The target is a DUF4286 family protein from Chitinophagaceae, with the sequence MYIVVHHDIADTEDFWASAQRNLPRLPEGGVKRIVNLFPNQSMDKCTCVWEADSIENLDKYLREKVGDSSRESYYQINEATAVGLFG

The starting design is a 91-residue minibinder, with the sequence DKNDKVYVIAQLTSLDGKGKPIIEKVKTNRTKKILDIILIVKIDGKERIFRIIVDMEELKRLGSINVIIRFRNEKGNLFELQVFILYLPKN

The site spans a helical stretch of the target (W16, A17, A19, Q20, L23 and P24), its strand residues R33, I34 and L37, and its loop residue M43. The binder meets this surface mainly with its first and sixth strands, and the backbone of binder V8 hydrogen-bonds to target Q20. All structures and binding effects here come from computation, and none has been measured. Mutations are always in the binder, and each mutant is compared with the parent sequence, meaning the best design up to that point.

Binder A10 only grazes target L23 and P24, while binder L88 rests against target M43. Does A10->Y + L88->Y compromise recognition of the target?

Yes, predicted recognition is severely compromised, and the mutant cannot be placed reliably on the target. Two large rings may be more than the interface can hold, but their separate effects are unknown.

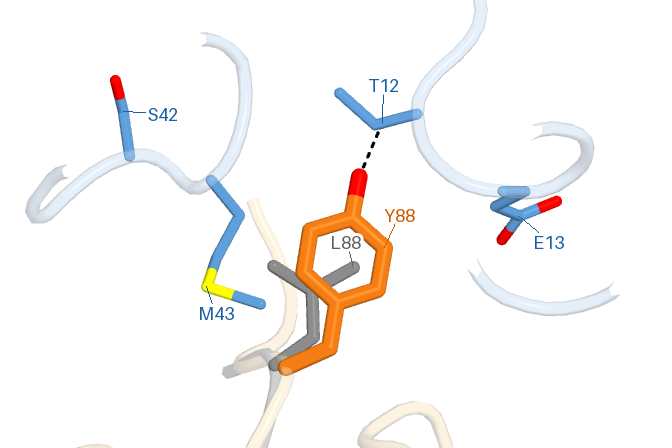
L88->Y near target T12, E13, S42 and M43, with the old side chain in gray, the new one in orange and target residues in blue. These views use one predicted model apiece and draw its polar contacts as dashes; the discussion ignores those that don't recur across predictions.

Binder Q11, on the first strand, lies against target R33 and I34 and hydrogen-bonds to the backbone of that isoleucine. Does Q11->N compromise binding relative to the parent sequence?

Yes, binding is predicted to weaken. Asparagine keeps the same partners and the hydrogen bond, so the contacts do not explain the loss. Its amide sits on a shorter side chain and may reach the target with poorer geometry.

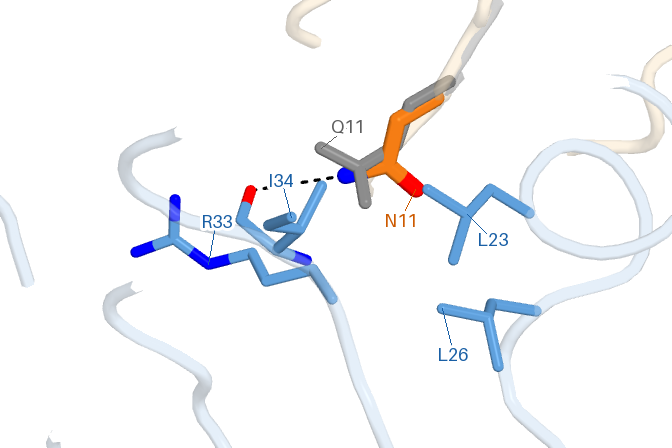
Q11->N beside target L23, L26, R33 and I34.

While binder Q11 engages target R33 and I34, binder I23 on the second strand touches target P24. After Q11->E + I23->T, how well does this binder bind?

Probably less well than before, and the prediction settles on no clear arrangement. Glutamate's side chain cannot donate a hydrogen bond as glutamine's can, and threonine offers the proline less nonpolar surface. Either could be responsible.

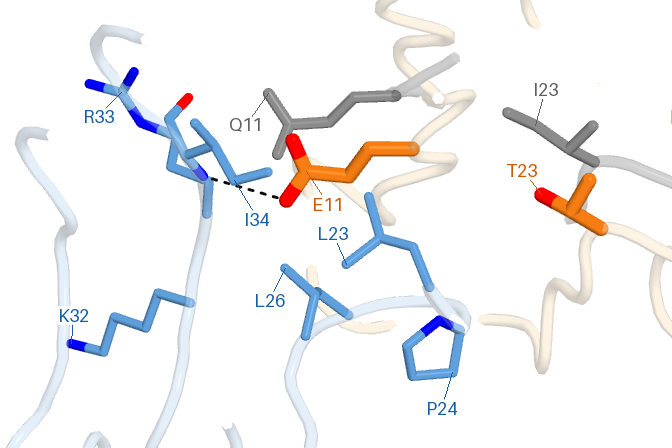
Q11->E + I23->T with target L23, P24, R33 and I34 among the surrounding residues.

Binder I9 nestles among target W16, A19, Q20 and L23, two positions from binder Q11 and its hydrogen bond to target I34. Before I9->W + Q11->V goes on the order sheet, does it hurt binding?

Yes, binding is expected to suffer, and no dependable complex emerges. Tryptophan may crowd the helix, and valine has no polar group for the hydrogen bond, but the pair cannot tell these causes apart.

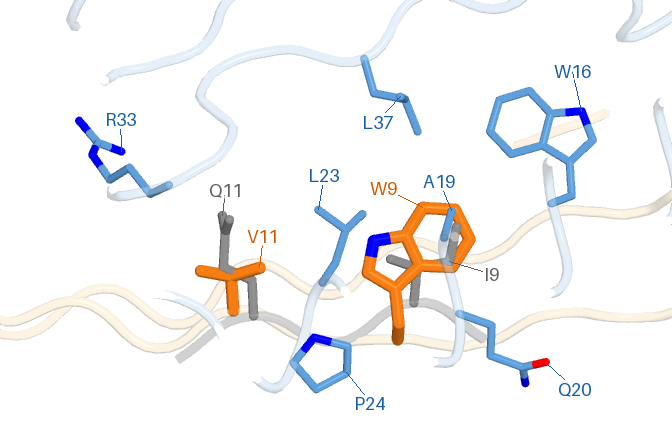
I9->W + Q11->V facing target W16, A19, Q20, L23 and R33.

Binder I9 faces the largely nonpolar patch formed by target W16, A19, Q20 and L23. Is the I9->L mutant worth pursuing for binding?

Yes, it is predicted to bind better, and it becomes the parent sequence. Leucine touches the same residues, while binder F84 loses its contact with target I34. The gain may come from shape: moving the branch one carbon away from the backbone could let the same volume sit more comfortably against the helix.

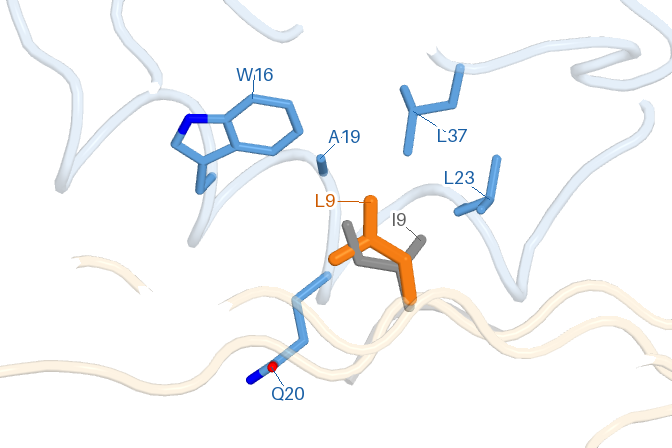
I9->L amid target W16, A19, Q20, L23 and L37.

Binder L9 now occupies that spot against target W16, A19, Q20 and L23. Does L9->K leave the binder's affinity intact?

No, computed affinity drops sharply, and the mutant's placement is uncertain. The likely cost is drawing a charged amine out of water into a patch with no acidic residue to pair with it.

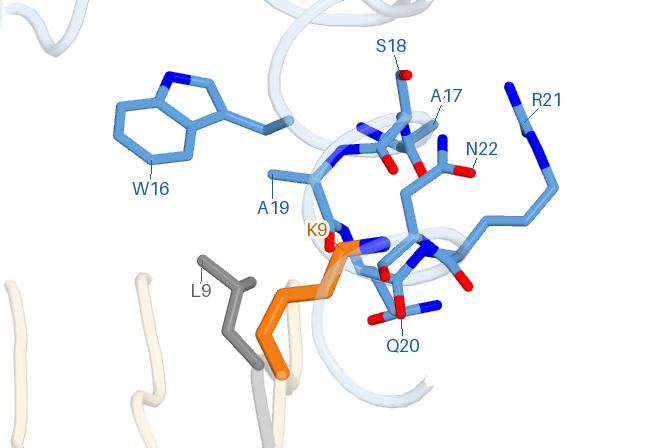
L9->K, with the mutant overlaid on the parent sequence's pose, near target W16, A19 and Q20.

Binder E80, on the sixth strand, has no lasting contact with the target. Does E80->S compromise recognition?

No, modelled recognition is essentially unaffected. Serine finds no steady partner either, although binder T13 settles against target R33. The charge at position 80 appears to matter little, and the mutation is not carried forward.

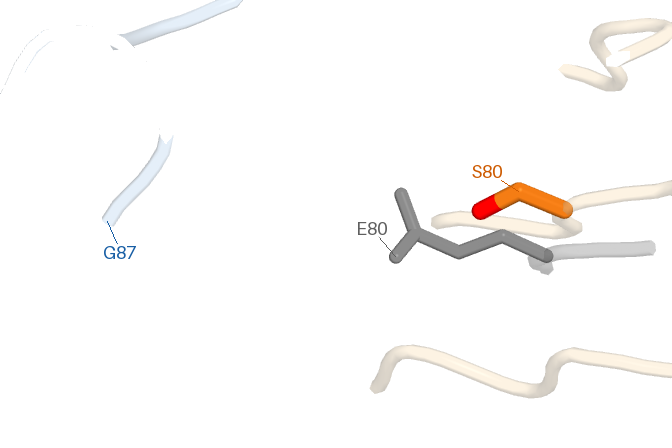
E80->S shown with target G87.

Binder L9 contacts target W16, A19, Q20 and L23, and binder L86 on the sixth strand spans target W16, L37 and M43. Does L9->F + L86->I compromise binding relative to the parent sequence?

Yes, predicted binding is far weaker. Phenylalanine keeps the helix contacts and adds target L37, but isoleucine retains only target M43. The ring may intrude on its neighbour's space, or isoleucine may lack leucine's reach; this mutant isolates neither effect.

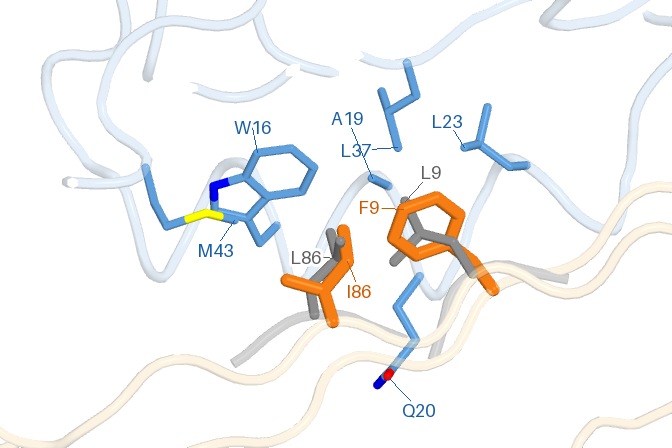
L9->F + L86->I against target W16, A19, Q20, L23, L37 and M43.

Further along the sixth strand, binder L88 leans on target M43. After L88->A, how well does this binder bind?

Probably better than before, according to the prediction, so A88 enters the parent sequence. Alanine still touches target M43, and the contacts alone give no reason for the gain. Leucine's branched end may fit awkwardly beside this loop.

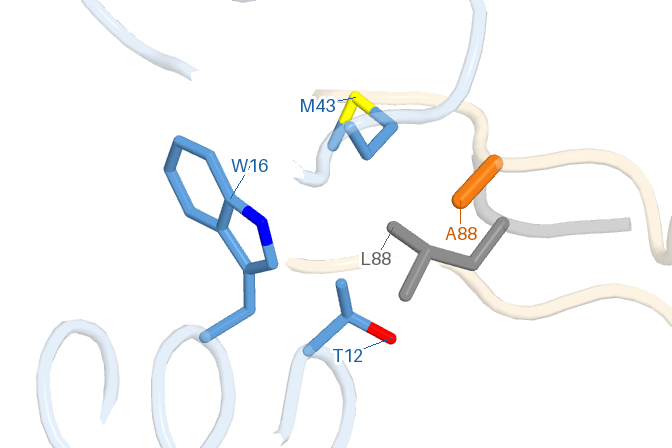
L88->A next to target T12, W16 and M43.

Binder A88 meets target M43 with only a methyl group for a side chain. Before A88->M is ordered, does it hurt binding to the target?

No, it is computed to be essentially neutral, and alanine stays. Methionine also contacts target M43. Since a long, flexible chain does as well as a short one, leucine's drawback was probably shape more than size.

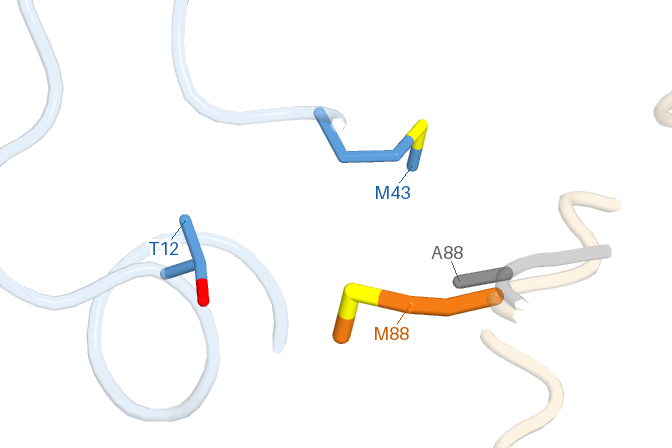
A88->M alongside target T12 and M43.

Binder V26, on the second strand, just brushes target P24. Is the V26->I mutant worth pursuing?

Not for binding, which is predicted to be about the same, so the parent sequence keeps valine. The extra carbon brings isoleucine into fuller contact with target P24, but more packing at this spot seems to add little.

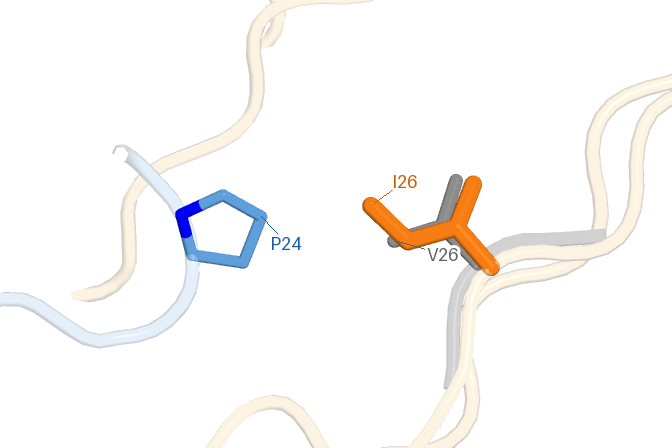
V26->I opposite target P24.

Binder Q11 still sits against target R33 and I34, hydrogen-bonded to the latter's backbone. Does Q11->W leave affinity intact?

No, predicted affinity drops. Tryptophan keeps these interactions, hydrogen bond included, and also reaches target L23. Elsewhere, however, binder L86 loses target L37 and binder A88 loses target M43. The bulky ring may shift the binder enough to loosen the sixth strand's hold.

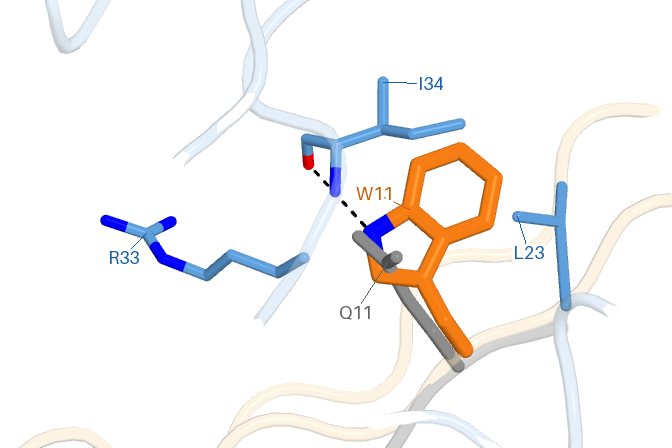
Q11->W with target L23, R33 and I34.

Binder D1, in the N-terminal loop, has no consistent partner, and binder T13 only skims target R33. Does D1->S + T13->V compromise recognition of the target?

No, modelled recognition improves, and both mutations pass into the parent sequence. Serine hydrogen-bonds to target E13, and valine sits more closely against target R33. Removing a negative charge near a glutamate could help, as could the added packing, but this mutant alone cannot divide the credit.

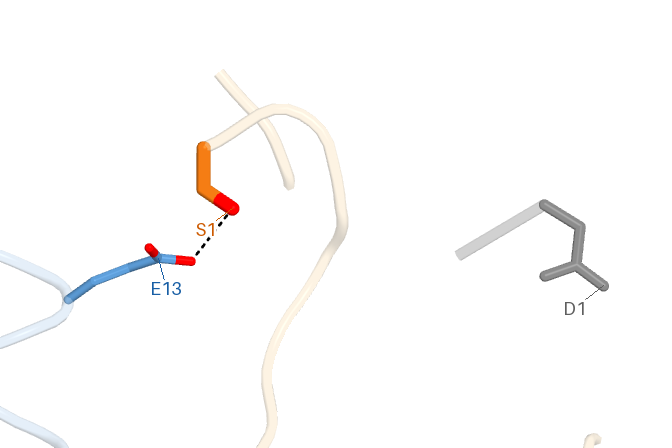
D1->S near target E13, with the old binder overlaid on the new pose.

Binder Y7, on the first strand, lies against target W16. Does Y7->A compromise binding relative to the parent sequence?

Yes, and the predicted loss is large. Alanine no longer reaches target W16 and makes only glancing contact with target Q20. The hydrogen bond from binder S1 to target E13 also disappears. The tyrosine probably both covers the tryptophan and steadies this end of the interface.

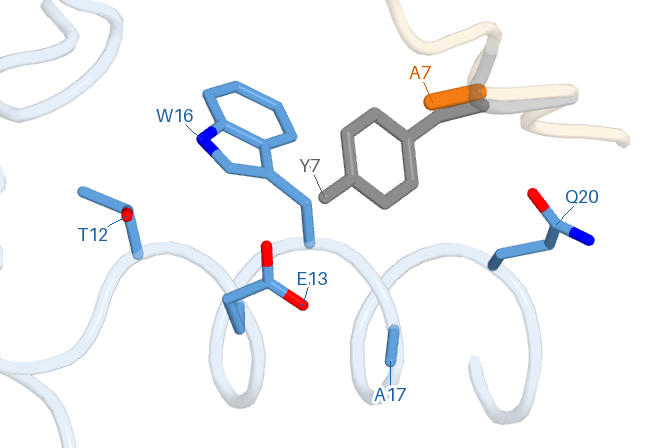
Y7->A beside target T12, E13, W16, A17 and Q20.

Binder L9 remains seated among target W16, A19, Q20 and L23. After L9->F on its own, how well does this binder bind?

It is expected to bind far less well than before. Phenylalanine again keeps those partners and adds target L37, so touching more residues does not ensure a better fit. A rigid ring is probably too bulky here, and it is harmful even with binder L86 in place.

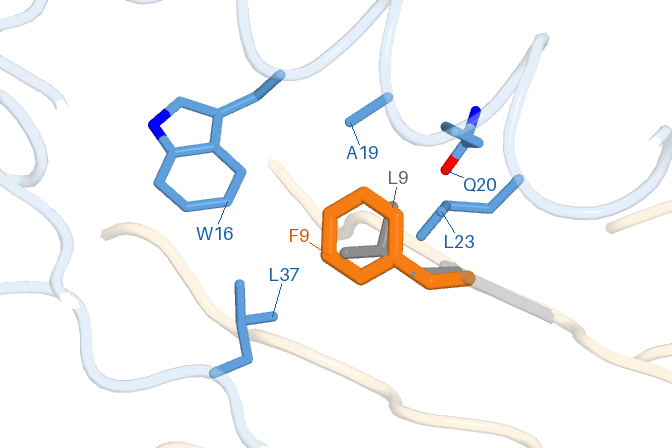
L9->F among target W16, A19, Q20, L23 and L37.

Binder L9 and L86 both touch target W16, the former also meeting target A19, Q20 and L23, the latter target L37 and M43. Before L9->G + L86->V goes on the order sheet, does it hurt binding?

Yes, predicted binding suffers greatly, and no trustworthy bound structure results. Glycine removes a side chain and can destabilize a strand, while valine shortens the other side chain. Together they plausibly hollow out the nonpolar centre of the interface, though their shares are unknown.

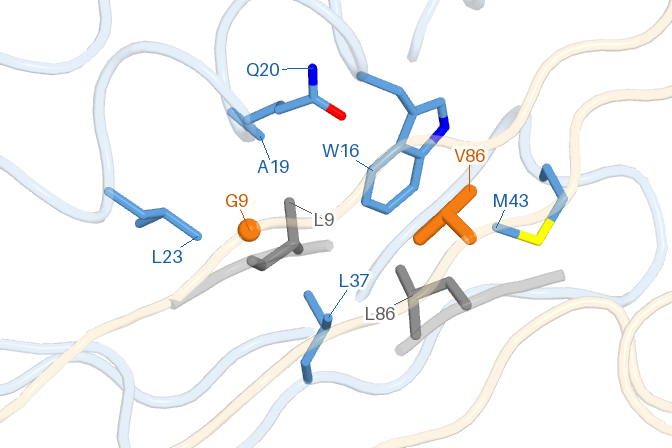
L9->G + L86->V facing target W16, A19, Q20, L23, L37 and M43.

Binder V13 rests against target R33. Is the reversion V13->T worth pursuing for binding?

Not for binding, which is computed to be about unchanged, so valine stays. Threonine touches target R33 only lightly, yet little is lost. Because this mutant retains binder S1, the earlier gain from D1->S + T13->V probably came mostly from D1->S.

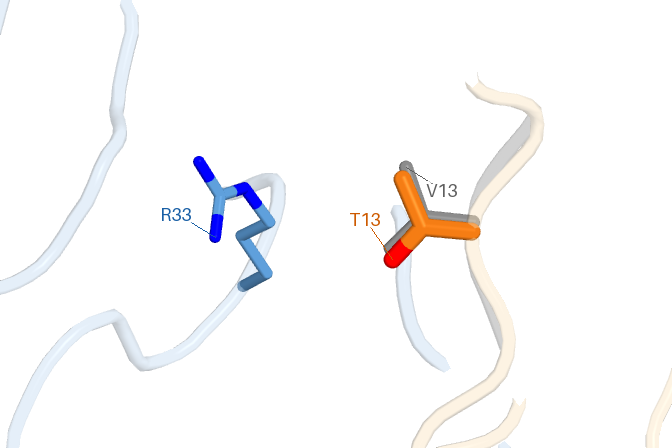
V13->T next to target R33.

The best design carries D1->S + I9->L + T13->V + L88->A. It has a confidently modelled interface and is predicted to bind far better than the starting design. Its sequence is SKNDKVYVLAQLVSLDGKGKPIIEKVKTNRTKKILDIILIVKIDGKERIFRIIVDMEELKRLGSINVIIRFRNEKGNLFELQVFILYAPKN

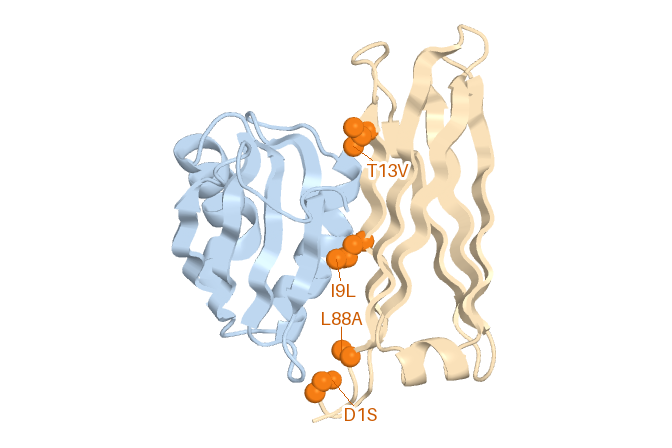
The whole final complex, with the target in pale blue, the binder in pale orange and the side chains that differ from the start as orange spheres.

Against this target, the predictions favor a closely fitted nonpolar centre around target W16. Binder Y7 supplies an aromatic ring against it, and binder position 9 does best with leucine, ahead of isoleucine and far ahead of phenylalanine or lysine. Binder L86 bridges target W16, L37 and M43 and is sensible to keep, although it was only ever changed together with position 9. Binder F84 on target I34 and L37, and binder I23 on target P24, extend the packing, but neither was tested alone.

Around that centre, the predictions favor well-placed polar groups: glutamine at binder position 11 for the backbone of target I34, and serine over aspartate at binder position 1 for target E13. The backbone hydrogen bond from binder V8 to target Q20 is also present in the final complex. Binder position 88 prefers unbranched alanine or methionine to leucine, while positions 13, 26 and 80 are indifferent to the swaps tried. The changes to avoid are bulk or positive charge at position 9, cutting position 7 back to alanine, and a shorter or much larger side chain at position 11, even when the new residue appears to touch more of the target.